# Reading a nanobody's interface with ribosomal protein uL24

The target is uL24, a protein of the bacterial large ribosomal subunit. The site lies mostly on its strands and nearby loops, where hydrophobic and charged side chains mingle.

Target sequence: MNTLHIKTGDNVQIMSGKDKGKQGKVLEVSPKEKKVIVEGRNLVTKHVKPRRQGEQGGLVKAEAPIYACKVMPVCPKCNKPTRVGHKVEGDKKVRVCKHCGAEL

Starting nanobody: EVQLVESGGGLVQPGGSLRLSCAASGFTFTRTMMSWVRQAPGKGLEWIGRIYTYGGTNYNPSLKSLVTISRDNSKNTLYLQMNSLRAEDTATYYCATLVYPNLELLMEYWGQGTTVTVSS

Nothing here is measured in a lab: both the structures and the outcomes are computational predictions. Each variant is compared with the parent, the best design so far. Substitutions are always in the binder, and numbering is sequential along each chain rather than by an antibody scheme.

## Y100V

Tyr100 in CDR3 rests against target Leu27, Glu28 and Ile37 and hydrogen-bonds to target Glu63. Is Y100V predicted to improve on the parent?

Result: No, a large step backward. No reliable binding pose emerges, probably because valine can neither cover the ring's surface nor form its hydrogen bond.

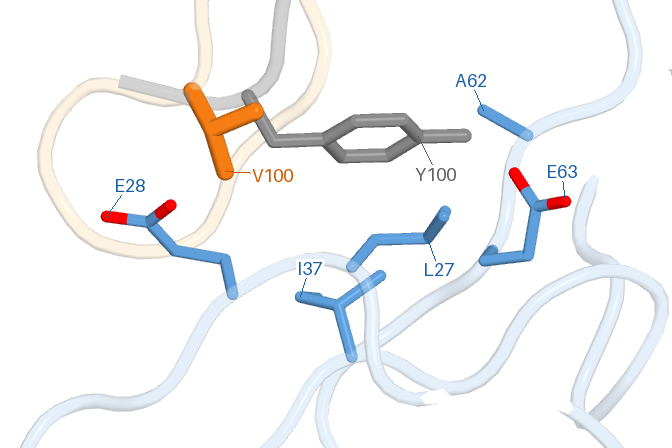
Y100V, with the old side chain gray, the new one orange, and target Leu27, Glu28, Ile37, Ala62 and Glu63 blue. Each close-up shows one of several predicted models, with close polar atoms joined by dashes; only those that persist from model to model count as bonds in the text.

## T53S

Thr53 in CDR2 has no persistent contact with the target. Would swapping the parent for T53S improve predicted binding?

Result: No, a severe setback. The complex becomes uncertain, and the contacts do not explain why losing a methyl group costs so much.

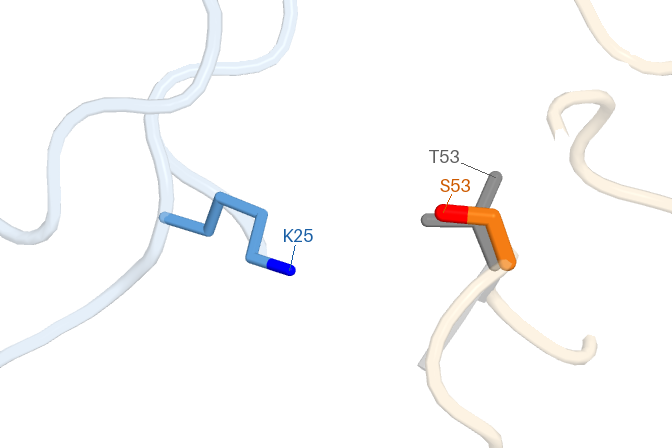
T53S overlaid on the parent's pose, near target Lys25.

## Y100R

Binder Tyr100 touches the target's acidic Glu28 and Glu63 as well as its hydrophobic Leu27 and Ile37. Is Y100R neutral for predicted binding?

Result: No, it is highly detrimental. The binder cannot be placed with confidence. Positive charge apparently cannot replace the fit of a flat ring tipped with a hydroxyl.

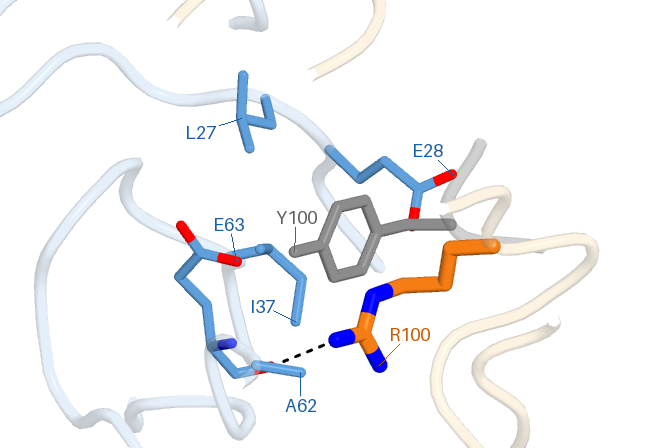
Y100R beside target Leu27, Glu28, Ile37 and Glu63.

## Y54E and L98E

Tyr54 in CDR2 lies against target Lys25 and Glu39, while Leu98 in CDR3 makes no lasting target contact. Is turning both into glutamate predicted to improve on the parent?

Result: Yes, an improvement, and both substitutions carry forward. Glu54 forms a salt bridge with target Lys25, while Glu98 still lacks a steady partner.

Elsewhere, binder Thr53 gains a hydrogen bond to target Lys25, and binder Leu105 meets target Val60. A backbone hydrogen bond to target Gln56 now comes from binder Leu45 instead of Gly44. Binder Arg50 loses its packing against target Ala62 and its salt bridge to target Glu63. The new charge pair plausibly helps, but neither substitution is tested alone.

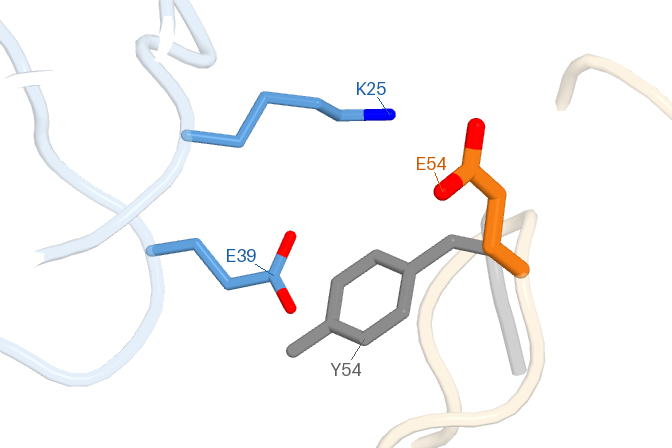
Y54E beside target Lys25 and Glu39.

## Y100F

Binder Tyr100 now contacts target Glu28, Ile37 and Glu63, hydrogen-bonding to both the backbone and side chain of the last. Would Y100F improve predicted binding?

Result: No, a major setback, with no dependable pose. Only the hydroxyl is removed, which suggests that its hydrogen bonds anchor the loop.

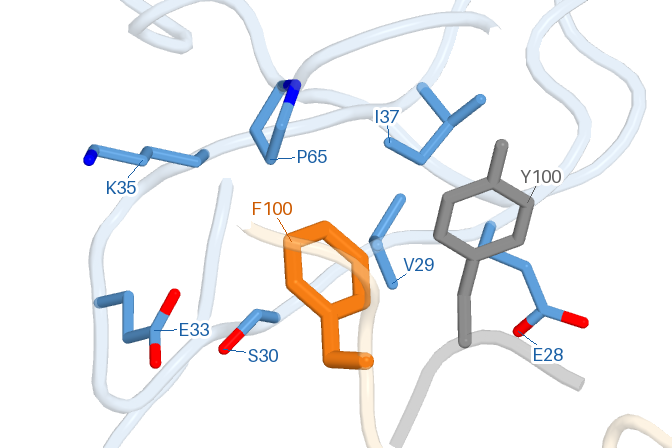
Y100F with target residues including Glu28, Ser30, Ile37 and Pro65.

## R50Q

Arg50 in CDR2 hydrogen-bonds to the backbone of target Lys61. Is R50Q expected to be neutral for binding?

Result: No, it is strongly detrimental. The binder's placement becomes unclear. Glutamine can donate hydrogen bonds too, but this spot may require arginine's reach or its charge near target Glu63.

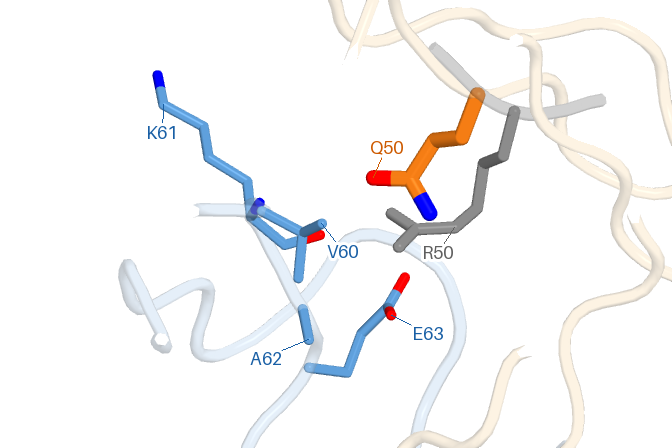
R50Q beside target Val60, Lys61, Ala62 and Glu63.

## Y52D

Tyr52 in CDR2 sits against target Leu27 and Glu39 and hydrogen-bonds to target Glu63. Is Y52D predicted to improve on the parent?

Result: No, a long step backward. No convincing complex forms, likely because aspartate gives up the ring and brings negative charge close to the target's glutamates.

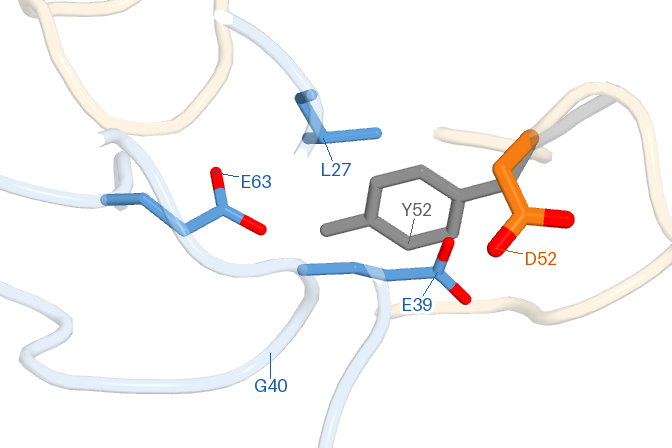
Y52D overlaid on the parent's pose, with target Leu27, Glu39, Gly40 and Glu63.

## V99R

Val99 in CDR3 does not consistently touch the target. Would swapping the parent for V99R improve modelled binding?

Result: Yes, an improvement, and V99R joins the parent. Arg99 has no steady target partner either, so the contacts leave this gain unexplained.

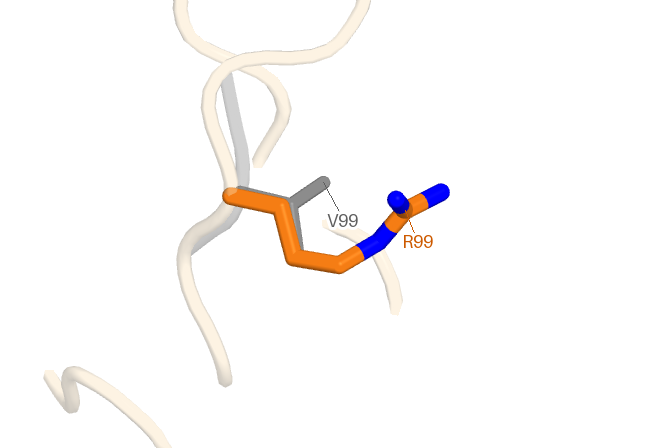
V99R, with no target residue close enough to draw.

## Y52F

Binder Tyr52 lies against target Leu27, Glu39 and Glu63, still hydrogen-bonding to the last. Is Y52F neutral as far as predicted binding goes?

Result: No, it is very detrimental. Phe52 touches target Glu39 and Gly40 but leaves Leu27 and Glu63. Binder Met33 also loses target Leu27, and binder Leu45 loses its backbone hydrogen bond with target Gly57. The hydroxyl may hold the ring, and the wider interface, in position.

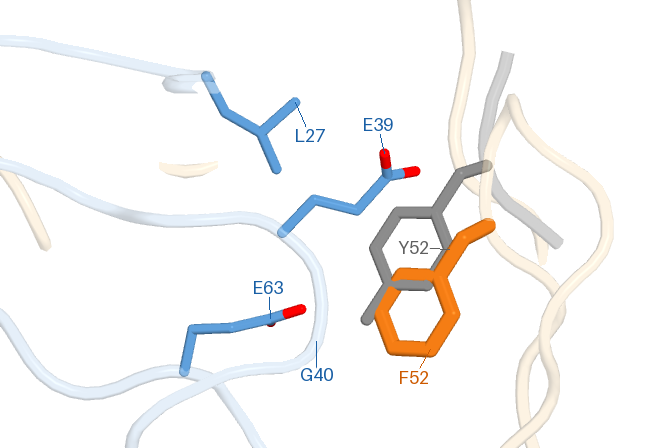
Y52F beside target Leu27, Glu39, Gly40 and Glu63.

## R50E and M107V

Binder Arg50 hydrogen-bonds to the backbone of target Lys61, and Met107 in CDR3 leans on target Val48. Is R50E with M107V predicted to be an improvement?

Result: No, a large step backward, leaving no trustworthy pose. Glutamate may be repelled by target Glu63, and valine may fall short of target Val48. Their effects cannot be separated, although R50Q already points to a need for arginine.

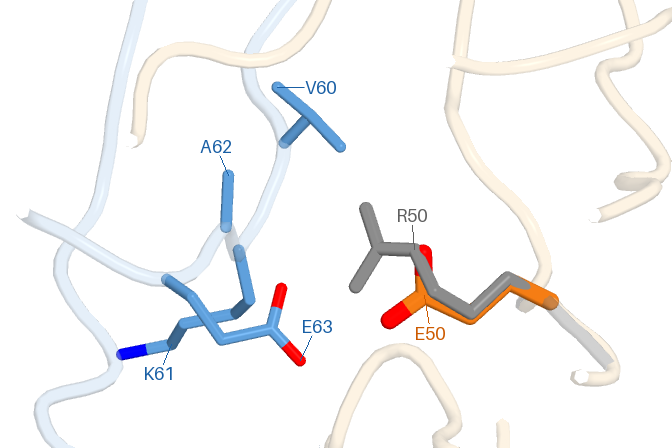
R50E overlaid on the parent's pose, with target Val60, Lys61, Ala62 and Glu63.

## Y52E

Binder Tyr52 spans target Leu27, Glu39 and Glu63. Would Y52E, with a longer side chain than aspartate, improve predicted binding?

Result: No, a severe setback. The pose is unresolved, and the extra length presumably remedies neither the missing ring nor the charge repulsion.

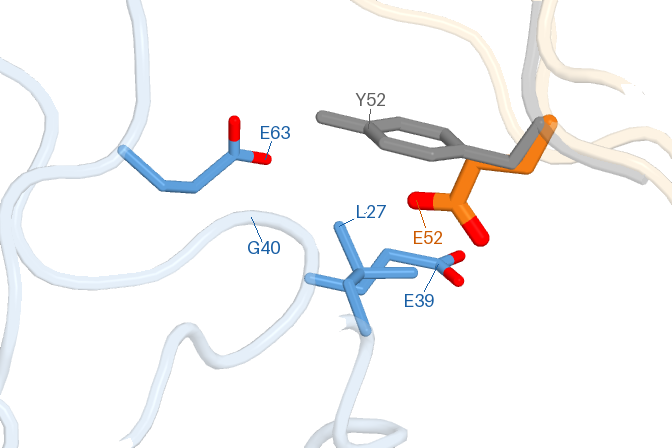
Y52E overlaid on the parent's pose, with target Leu27, Glu39, Gly40 and Glu63.

## N58L

Asn58 in CDR2 only grazes target Leu43 and Lys61. Is N58L neutral for computed binding?

Result: No, it is beneficial, and it carries forward. Leu58 settles against target Leu43, and binder Arg50 regains its salt bridge with target Glu63. A hydrophobic side chain probably suits the target's leucine better than a polar amide does.

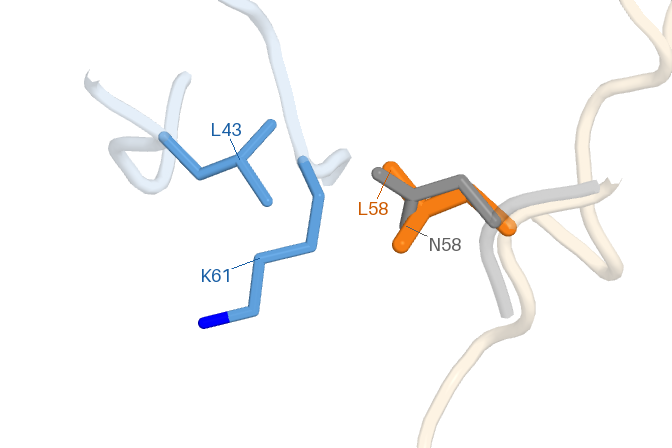
N58L beside target Leu43 and Lys61.

## Y52K

Binder Tyr52 keeps its contacts with target Leu27 and the acidic Glu39 and Glu63. Is the positively charged Y52K variant predicted to improve on the parent?

Result: No, a big step backward, without a reliable pose. Since both charges fare poorly here, tyrosine's shape and hydroxyl seem to matter more than charge matching.

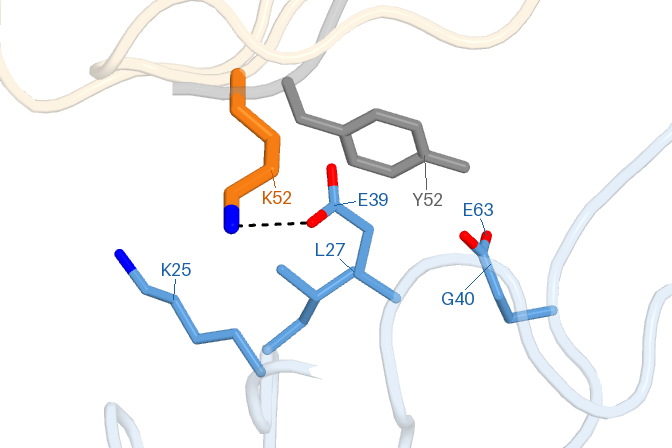
Y52K beside target Lys25, Leu27, Glu39 and Glu63.

## Y52F in the parent carrying N58L

In this parent, binder Tyr52 has the same packing partners and its hydrogen bond to target Glu63. Would Y52F improve predicted binding here?

Result: No, a setback, though milder than before. Phe52 stays against target Leu27, Glu39 and Glu63 but cannot hydrogen-bond. With the packing preserved, the missing bond is the likeliest cost.

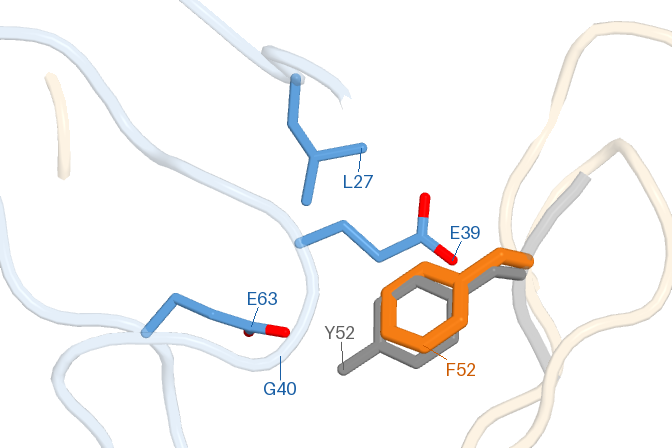
Y52F with target Leu27, Glu39, Gly40 and Glu63.

## L103T and E104W

In CDR3, Leu103 nestles among target Glu28, Ser30, Glu33, Lys35, Ile37 and Pro65, while Glu104 just brushes target Lys46. Is L103T with E104W neutral for predicted binding?

Result: No, it is detrimental. Thr103 keeps only target Ser30, Ile37 and Pro65, and Trp104 merely skims target Lys46 and Lys49. Reduced packing or the loss of negative charge near those lysines could be responsible, as neither substitution is isolated.

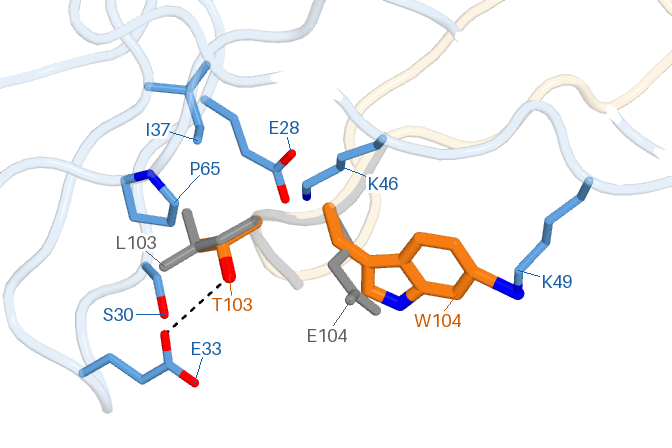
L103T and E104W with target residues including Ser30, Ile37, Lys46, Lys49 and Pro65.

## Y100F in the parent carrying V99R and N58L

Binder Tyr100 touches target Leu27, Glu28, Ile37 and Glu63, hydrogen-bonding to that last residue's backbone and side chain. Is Y100F predicted to improve on this parent?

Result: No, a large step backward. The pose again becomes uncertain, so the gains elsewhere apparently cannot compensate for this hydroxyl.

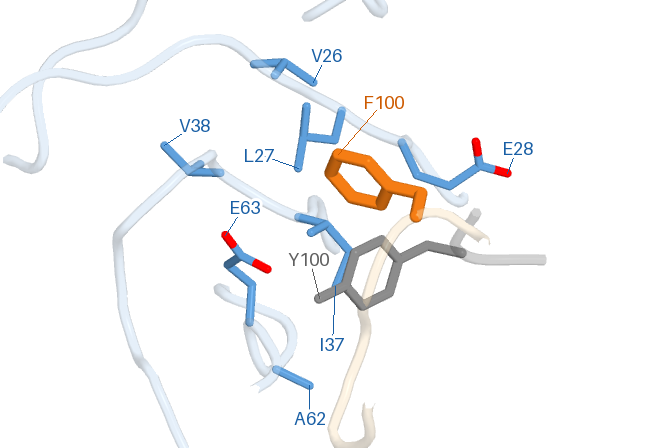
Y100F overlaid on the parent's pose, with target residues including Leu27, Glu28, Ile37 and Glu63.

## The design with Y54E, N58L, L98E and V99R

The best design carries these four substitutions. It is predicted to bind far better than the start, with a confidently modelled interface.

Final sequence: EVQLVESGGGLVQPGGSLRLSCAASGFTFTRTMMSWVRQAPGKGLEWIGRIYTEGGTLYNPSLKSLVTISRDNSKNTLYLQMNSLRAEDTATYYCATERYPNLELLMEYWGQGTTVTVSS

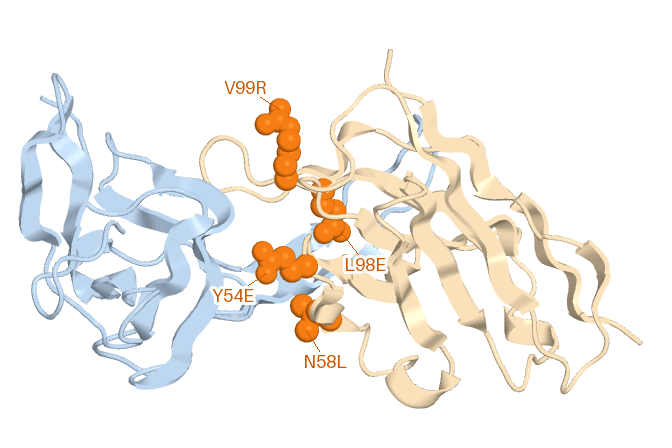
The final complex, with the target pale blue, the binder pale orange, and side chains that differ from the start as orange spheres.

## What uL24 wants from a binder

The predictions favor tyrosines at binder positions 52 and 100, each laying its ring against the patch around target Leu27 and hydrogen-bonding to target Glu63. They also favor arginine at position 50, which reaches the same glutamate and the backbone of target Lys61.

Around this core, they favor binder Thr53 near target Lys25 and a hydrophobic Leu58 against target Leu43. Binder Glu54, paired with target Lys25, and the broadly packed binder Leu103 look suitable too, though both are judged only through double substitutions. Binder Glu98 and Arg99 are retained without a clear contact role.

The predictions argue against charged residues at binder positions 52 and 100, a small side chain at 100, serine at 53, and glutamine or probably glutamate at 50. Even phenylalanine is a poor stand-in for either tyrosine, so the favored binder keeps both ring and hydroxyl at each.